Editing an antibody Fv against a biotin carboxyl carrier protein

The target is the biotin carboxyl carrier protein subunit of acetyl-CoA carboxylase from Bacillales, or one domain of it.

Target sequence: MRIISSVSGTVNRLYVKEGQNVALNSIVAIIESMKMEIPIESNSVGKVIQLKVKIGEFVNEGDEIIELEK

Starting Fv, numbered sequentially along each chain: VH: QVQLVQSGAEVKKPGASVKVSCKASGYDIEFDGVNWVRQATGQGLEWMGGMVPVADLEGYAQKFQGRVTMTTNTAISTAYMELSSLRSEDTAVYYCVRLRKVNNGGRLSSFLDPWGQGTLVTVSS VL: QSVLTQPPSASGTPGQRVTISCSGSSSNIGKNYVSWYQQLPGTAPKLLIYSNNKRPSGVPDRFSGSKSGTSASLAIGGLQSEDEADYYCAAAKISGTIYAVFGGGTRLTVL

A model of the two together, with the target as the first chain:
Amino acid sequence: MRIISSVSGTVNRLYVKEGQNVALNSIVAIIESMKMEIPIESNSVGKVIQLKVKIGEFVNEGDEIIELEK
Amino acid sequence: QVQLVQSGAEVKKPGASVKVSCKASGYDIEFDGVNWVRQATGQGLEWMGGMVPVADLEGYAQKFQGRVTMTTNTAISTAYMELSSLRSEDTAVYYCVRLRKVNNGGRLSSFLDPWGQGTLVTVSS
Amino acid sequence: QSVLTQPPSASGTPGQRVTISCSGSSSNIGKNYVSWYQQLPGTAPKLLIYSNNKRPSGVPDRFSGSKSGTSASLAIGGLQSEDEADYYCAAAKISGTIYAVFGGGTRLTVL
């Protein structure tokens, strides 16, 4: 299961680590876009297999940022 | 039901330290963390600091820098605030509180909910 | 000194509308949502308004909030005696850094 960025911007913060369980609709990341802080929510329940991005990295809309086991 | 339950009142002498505990239930303190706010008698609310363990995020008000230590034991869902070199003006009620984050129409919103019941710390000689 | 500025007191009579102002800066209210807290005597603060103008479950609709620029306002319509309390505005951030700042509080008296 893949969590994607809804906007282009810079990864401001990650609220999950690999191995952690996340709940549906929990905020897992903040993307800074045009000086706005855009929350990214999990679209499923699952365990984080991998963080695909780091804080400070630029991402495009649609880029995978977190992979969940399911 | 999210709840924060704090340790009992403390009486301390100037120069001592105090450590207040805060047990969380109904949410995972690893993800939302805990913040600390104090209130001297008849005074306003004063943010002391907070942390979010999963994000390696912590901050504290400059006034308390060097005297406050905030820690967590996530295995038992408990946060701690330790204030050292106590003075009489540190007499206050100390609250732990969750700093929530919500998605408000595509924007991040943060606010304090719920609050612990408070811990009175009295510093007197 | 509080970071956000509130009037130290406010008053009204039952049934009236009262507003409480909260003034900040571009670095707090200008960038972040505002929340409001009610503190009844001898109790912990309780969330009253979040995200500038939203009410949590259980808060009557006579409480409303707004934000404009670097200022916020709490309005209490249909004032009741049980509204006599201290009211605090706050702005908080949990991304890039973590902090919360409060107003100095407003003591509301119901006459």

All structures and binding effects here are predicted by computer, not measured in a laboratory.

Step 1. Heavy Lys101 rests on target Tyr15 and Ile27, heavy Asn103 on Pro39 and Glu41, and heavy Leu108 on Ile30, with a backbone hydrogen bond to Glu37. How do heavy p.Lys101Ser, p.Asn103His and p.Leu108Gly affect the predicted favourability of binding? Result: it falls sharply, and the starting design remains the parent. No reliable bound structure emerges. Shortening two long CDR-H3 side chains probably strips cover from the target's hydrophobic surface.

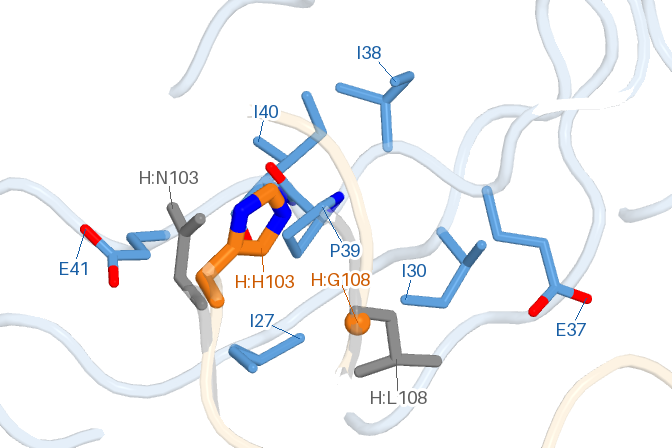
Heavy p.Asn103His and p.Leu108Gly overlaid on the parent's pose near target Ile30, Glu37, Pro39 and Glu41, with old side chains gray, new ones orange and the target blue. Here and below, any dashes link polar atoms that lie close in one sampled model; only those that persist from model to model count as bonds in the text.

Step 2. Heavy Gly106 grazes target Glu37, Ile38 and Pro39, while the backbone of light Gly96 hydrogen-bonds to Asn12 and Arg13. Do heavy p.Gly106Pro and light p.Gly96Leu hurt predicted binding? Result: yes, and the parent stays. The variant's placement is uncertain. Proline may restrict a loop that needs glycine's flexibility, or leucine may fit poorly at a polar site.

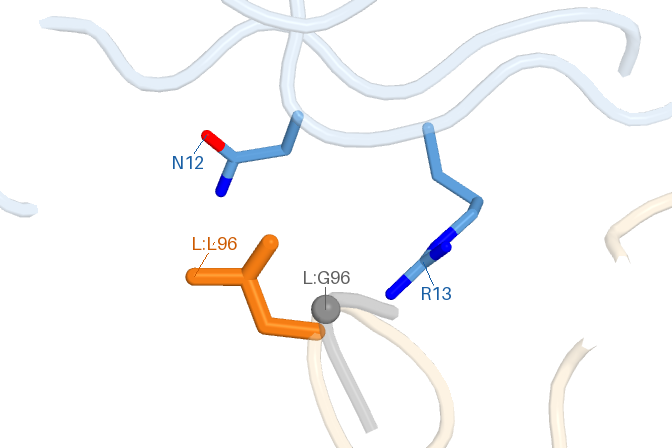
Light p.Gly96Leu beside target Asn12 and Arg13.

Step 3. Heavy Leu57 just reaches target Arg13, and heavy Leu108 lies on Ile30 with its backbone bonded to Glu37. Is predicted binding preserved with heavy p.Leu57Gln and p.Leu108Asn? Result: no, it is greatly reduced, and neither edit is kept. The model finds no trustworthy arrangement. Asparagine is close to leucine in size but polar, so it plausibly makes a poor partner for target Ile30.

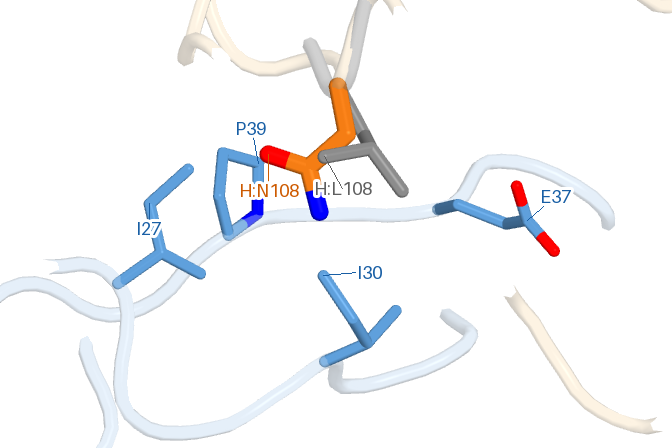
Heavy p.Leu108Asn overlaid on the parent's pose near target Ile27, Ile30, Glu37 and Pro39.

Step 4. Light Lys31, Asn32 and Thr97 make no lasting target contact, and light Gly96 bonds through its backbone to target Asn12 and Arg13. If the parent acquires light p.Lys31Ser, p.Asn32Tyr, p.Gly96Ser and p.Thr97Asp, which way is binding expected to move? Result: upward, and all four edits enter the new parent. Light Ser96 keeps the backbone bond to target Arg13, light Asp97 brushes that arginine, and light Tyr32 brushes Glu37. Heavy Leu108 now packs against target Glu37 and the backbone of light Ser95 bonds to Arg13, although light Lys93 loses its salt bridge to Glu37. An acid near the target's arginine may help, but no single edit can be credited.

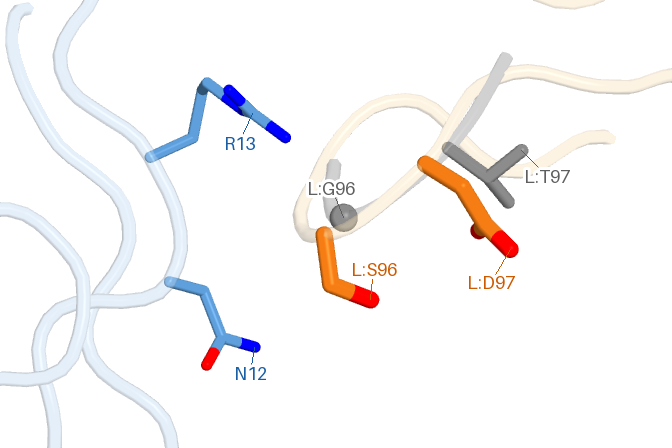
Light p.Gly96Ser and p.Thr97Asp beside target Asn12 and Arg13.

Step 5. Heavy Val52 packs against target Tyr15, heavy Val54 against Tyr15, Val16 and Gln20, and heavy Leu57 against Arg13, which light Asp97 skims. Do heavy p.Val52Leu, p.Val54Trp and p.Leu57Phe with light p.Asp97Arg help or harm predicted binding? Result: they harm it badly and are dropped. Heavy Trp54 reaches target Leu14, Val16, Lys17 and Leu51 but leaves Tyr15, and heavy Leu52 and Ala55 also lose most or all of their hold on that ring. Heavy Phe57 stays on target Arg13, while light Arg97 has no steady contact. Bulk probably pushes CDR-H2 off the tyrosine, and the two arginines may repel.

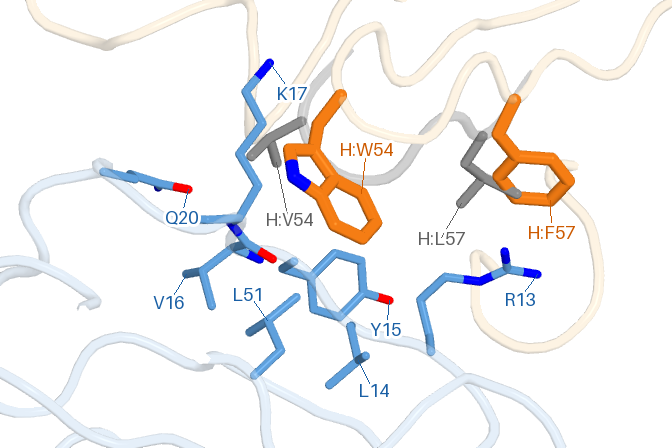
Heavy p.Val54Trp and p.Leu57Phe near target Arg13, Leu14, Tyr15, Val16 and Lys17.

Step 6. Heavy Lys101 lies against target Tyr15 and Ile27, and light Tyr32 lightly touches Glu37. What do heavy p.Lys101Leu and light p.Tyr32His do to the predicted favourability of binding? Result: it goes down, so the parent stands. Heavy Leu101 keeps both contacts, but light His32 has none, and light Ser95 leaves target Ile30. A positive charge beside the target's aromatic ring may be worth more than hydrophobic packing alone, though the light edit could equally be responsible.

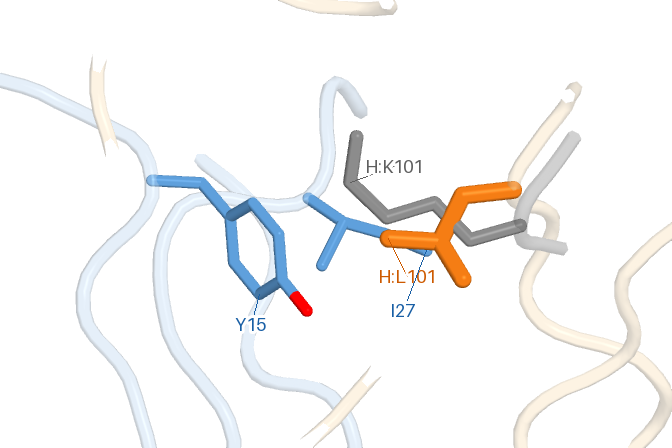
Heavy p.Lys101Leu beside target Tyr15 and Ile27.

Step 7. Heavy Val34 has no stable target contact, heavy Lys101 meets target Tyr15 and Ile27, and light Ile94 packs against Tyr15 and bonds to it through the backbone. Do heavy p.Val34Ile and p.Lys101Arg with light p.Ile94Gly hurt predicted binding? Result: no, they help, and all three are carried forward. Heavy Arg101 packs against target Tyr15 alone, and heavy Ile34 and light Gly94 make no steady contact. Light Ser96 gains backbone and side-chain hydrogen bonds to target Glu37, while light Ser95 gives up Ile30 and trades its backbone bond to Arg13 for a side-chain one. Glycine may let CDR-L3 settle differently, and arginine's flat, charged tip may suit the tyrosine ring.

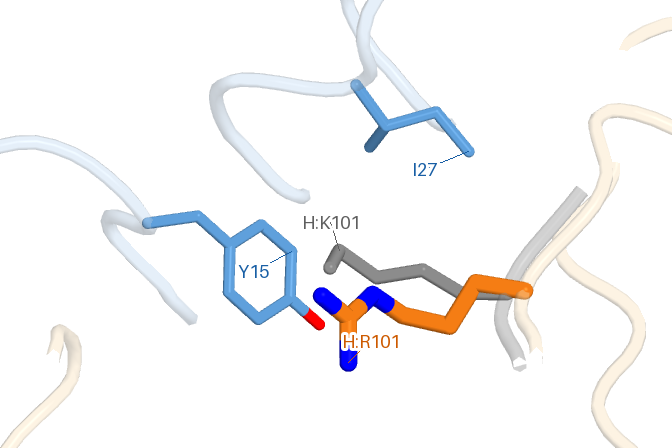
Heavy p.Lys101Arg beside target Tyr15 and Ile27.

Step 8. Heavy Arg101 sits on target Tyr15, heavy Arg107 sits on Met36, and light Ser96 hydrogen-bonds to Glu37. Does predicted binding survive heavy p.Arg101Tyr and p.Arg107Val with light p.Ser96Ile? Result: no, it is much reduced, and the parent is unchanged. Heavy Tyr101 still meets target Tyr15, but heavy Val107 only grazes Met36 and its neighbours. Light Ile96, with no hydroxyl to offer, leaves target Glu37 for Asn12. Light Ser95 switches from Arg13 to Glu37, and light Asp97 loses the salt bridge to Arg13 and hydrogen bond to Tyr15 that it makes in the parent. Disruption of this polar network is a likely cause.

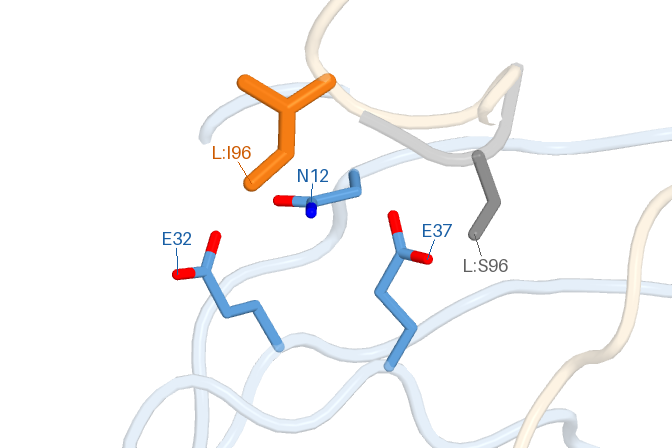
Light p.Ser96Ile, with the parent overlaid on the variant's pose, near target Asn12, Glu32 and Glu37.

Step 9. Heavy Arg101 and light Asp97 both contact target Tyr15, the aspartate also pairs with Arg13, and light Ser31 has no steady contact. Were the parent to take heavy p.Arg101Pro with light p.Ser31Lys and p.Asp97Thr, where would predicted binding go? Result: downward, so none is kept. Heavy Pro101 retains target Tyr15 and light Lys31 skims Lys35. Light Thr97 hydrogen-bonds to target Arg13 but cannot form a salt bridge, and heavy Phe31 moves onto Tyr15 and Val16 as heavy Val54 leaves them. The lost charges may matter more than the replacement contacts.

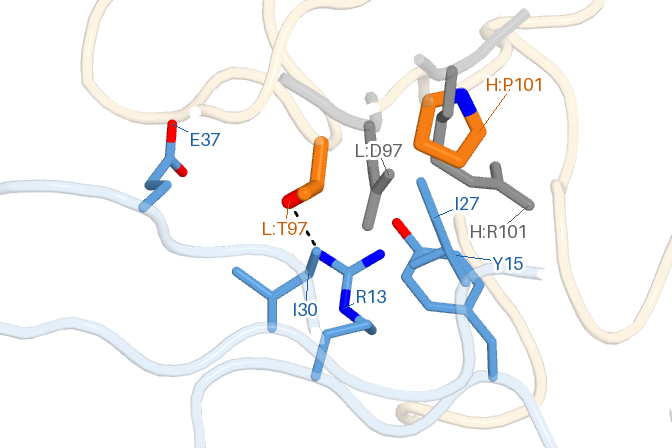
Light p.Asp97Thr and heavy p.Arg101Pro near target Arg13, Tyr15, Ile27, Ile30 and Glu37.

Step 10. Neither heavy Asp32 nor heavy Ser110 touches the target consistently. Plainly put, do heavy p.Asp32Glu and p.Ser110Thr help or harm predicted binding? Result: they help, and both join the parent. The new residues make no steady target contact either, so the contacts do not explain the gain.

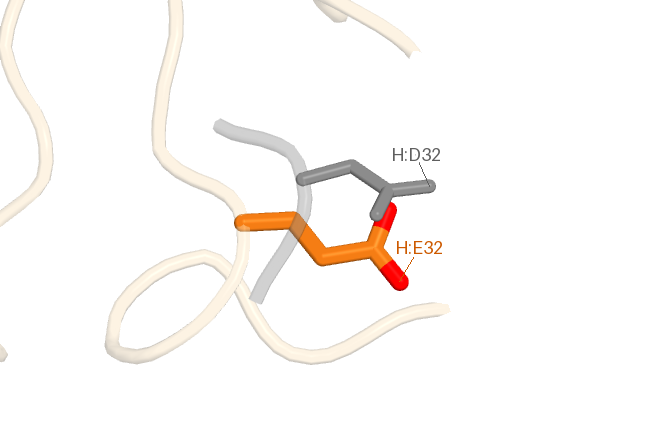
Heavy p.Asp32Glu, with no target residue near enough to be drawn.

Step 11. Heavy Phe31 covers target Lys17 and Gln20, and heavy Gly106 grazes Glu37 to Pro39. Light Ser96 bonds to target Glu37, and light Asp97 to Arg13 and Tyr15. How does the computed favourability of binding respond to heavy p.Phe31Leu and p.Gly106Arg with light p.Ser96Met and p.Asp97Thr? Result: it drops steeply, and the parent stays. Heavy Leu31 keeps only target Gln20, and heavy Arg106 makes only glancing contacts. Light Met96 and Thr97 lose their predecessors' polar bonds, light Ser95 releases target Arg13, and heavy Asp56 replaces heavy Glu30 as the partner of Lys17. Once more, losing the CDR-L3 network probably contributes.

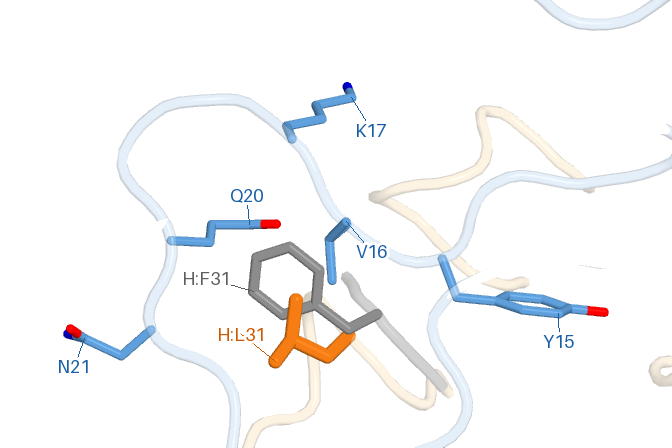
Heavy p.Phe31Leu near target Tyr15, Val16, Lys17, Gln20 and Asn21.

Step 12. Heavy Gly106 skims target Glu37 to Pro39. Light Ser95 hydrogen-bonds to target Arg13, light Asp97 bonds to Arg13 and Tyr15, and light Ile98 just reaches Arg13. Do heavy p.Gly106Phe and light p.Ser95Ile, p.Asp97Asn and p.Ile98Asn hurt predicted binding? Result: yes, severely, and all are discarded. No dependable complex is modelled. The edits remove a hydroxyl and a negative charge facing target Arg13, and phenylalanine may crowd CDR-H3.

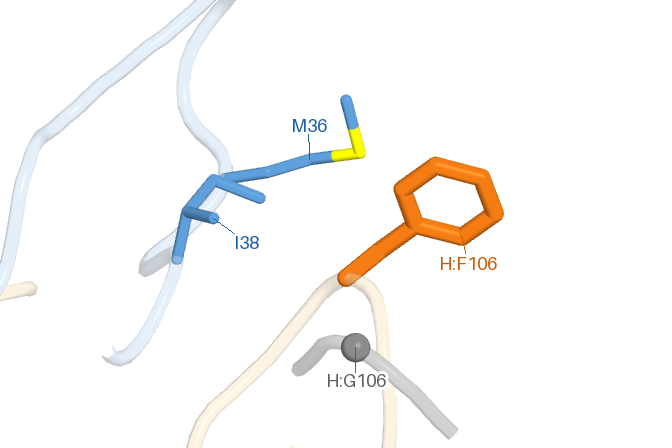
Heavy p.Gly106Phe overlaid on the parent's pose near target Met36 and Ile38.

Step 13. Heavy Phe31 contacts target Lys17 and Gln20, and heavy Leu57 contacts Arg13. Heavy Asn103 lies on target Pro39 and hydrogen-bonds to Glu41, while heavy Leu108 holds Ile30 and Glu37. Is predicted binding preserved with heavy p.Phe31Leu, p.Leu57Ala, p.Asn103Leu and p.Leu108Phe? Result: no, it is far weaker, and the parent is retained. The variant cannot be placed with confidence. Heavy Leu103 cannot supply the side-chain bond to target Glu41, and heavy Phe108 may be too large for its site, but the four effects cannot be separated.

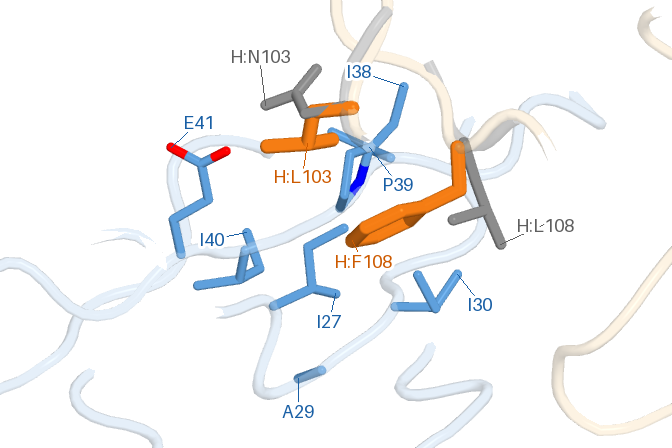
Heavy p.Leu108Phe and p.Asn103Leu overlaid on the parent's pose near target Ile27, Ile30, Pro39 and Glu41.

Step 14. Heavy Glu30 forms a salt bridge with target Lys17, and light Tyr32 brushes Glu37. If the parent gains heavy p.Glu30Val and light p.Tyr32Met, which direction is binding expected to take? Result: steeply downward, so both are dropped. Heavy Val30 loses the target, while light Met32 still brushes target Glu37. Heavy Ala55 gains target Tyr15 and light Ser95 bonds to Glu37. The missing salt bridge is the likeliest cause, though it is not tested alone.

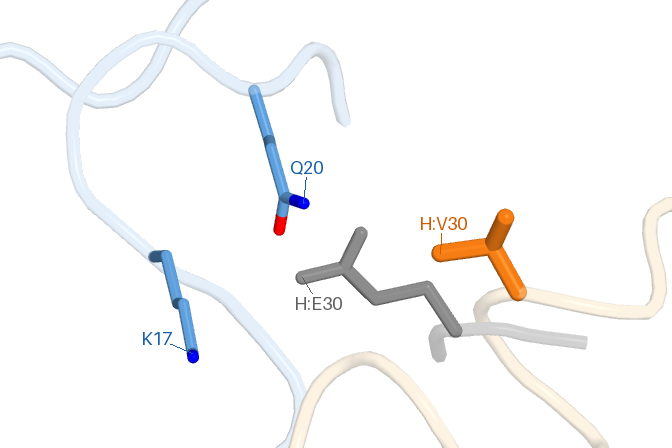
Heavy p.Glu30Val beside target Lys17 and Gln20.

Step 15. Heavy Val102 grazes target Ile27, and heavy Arg107 packs against Met36. Do heavy p.Val102Leu and p.Arg107Thr help or harm predicted binding? Result: neither, really, and the parent stays. Heavy Leu102 and Thr107 keep the same contacts, which suggests that covering target Met36 needs neither arginine's length nor its charge.

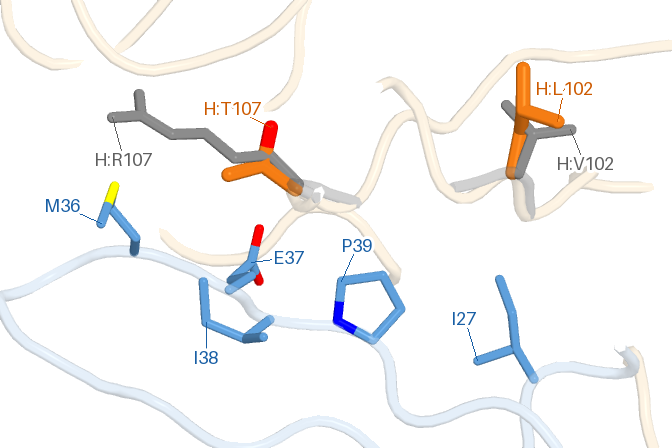
Heavy p.Arg107Thr and p.Val102Leu near target Ile27, Met36, Glu37, Ile38 and Pro39.

The best design is the parent from step 10, with a confidently modelled interface and far better predicted binding than the start. It carries heavy p.Asp32Glu, p.Val34Ile, p.Lys101Arg and p.Ser110Thr, and light p.Lys31Ser, p.Asn32Tyr, p.Ile94Gly, p.Gly96Ser and p.Thr97Asp.

Final Fv: VH: QVQLVQSGAEVKKPGASVKVSCKASGYDIEFEGINWVRQATGQGLEWMGGMVPVADLEGYAQKFQGRVTMTTNTAISTAYMELSSLRSEDTAVYYCVRLRRVNNGGRLSTFLDPWGQGTLVTVSS VL: QSVLTQPPSASGTPGQRVTISCSGSSSNIGSYYVSWYQQLPGTAPKLLIYSNNKRPSGVPDRFSGSKSGTSASLAIGGLQSEDEADYYCAAAKGSSDIYAVFGGGTRLTVL

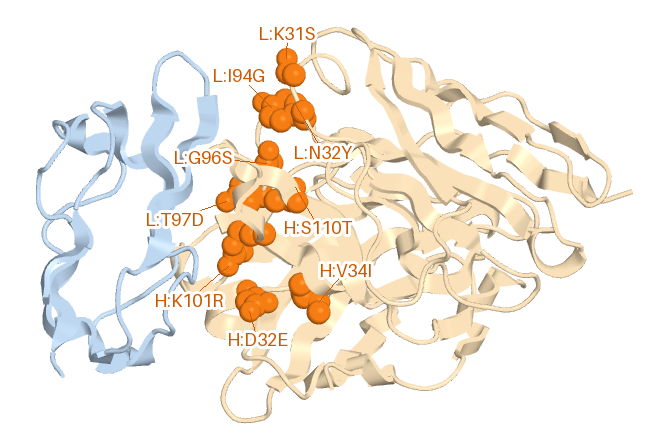
The whole final complex, with the target pale blue, the binder pale orange and side chains that differ from the start as orange spheres.

Because the edits come in groups, the preferences at individual positions are inferences. The predictions favor small polar residues in CDR-L3: serines at light 95 and 96 bonding to target Arg13 and Glu37, and aspartate at light 97 engaging Arg13 and Tyr15. Around target Tyr15 they favor compact valines at heavy 52 and 54 and a long basic side chain at heavy 101, with heavy Leu57 against Arg13. Target Lys17 is best met by heavy Glu30 and Phe31, target Ile30 and Glu37 by heavy Leu108, and target Pro39 and Glu41 by heavy Asn103. Heavy 102 and 107 appear to allow some variation. The predictions argue against removing either acidic partner of target Arg13 and Lys17, making light 95 or 96 hydrophobic, enlarging the CDR-H2 side chains, or replacing heavy Gly106 or Leu108.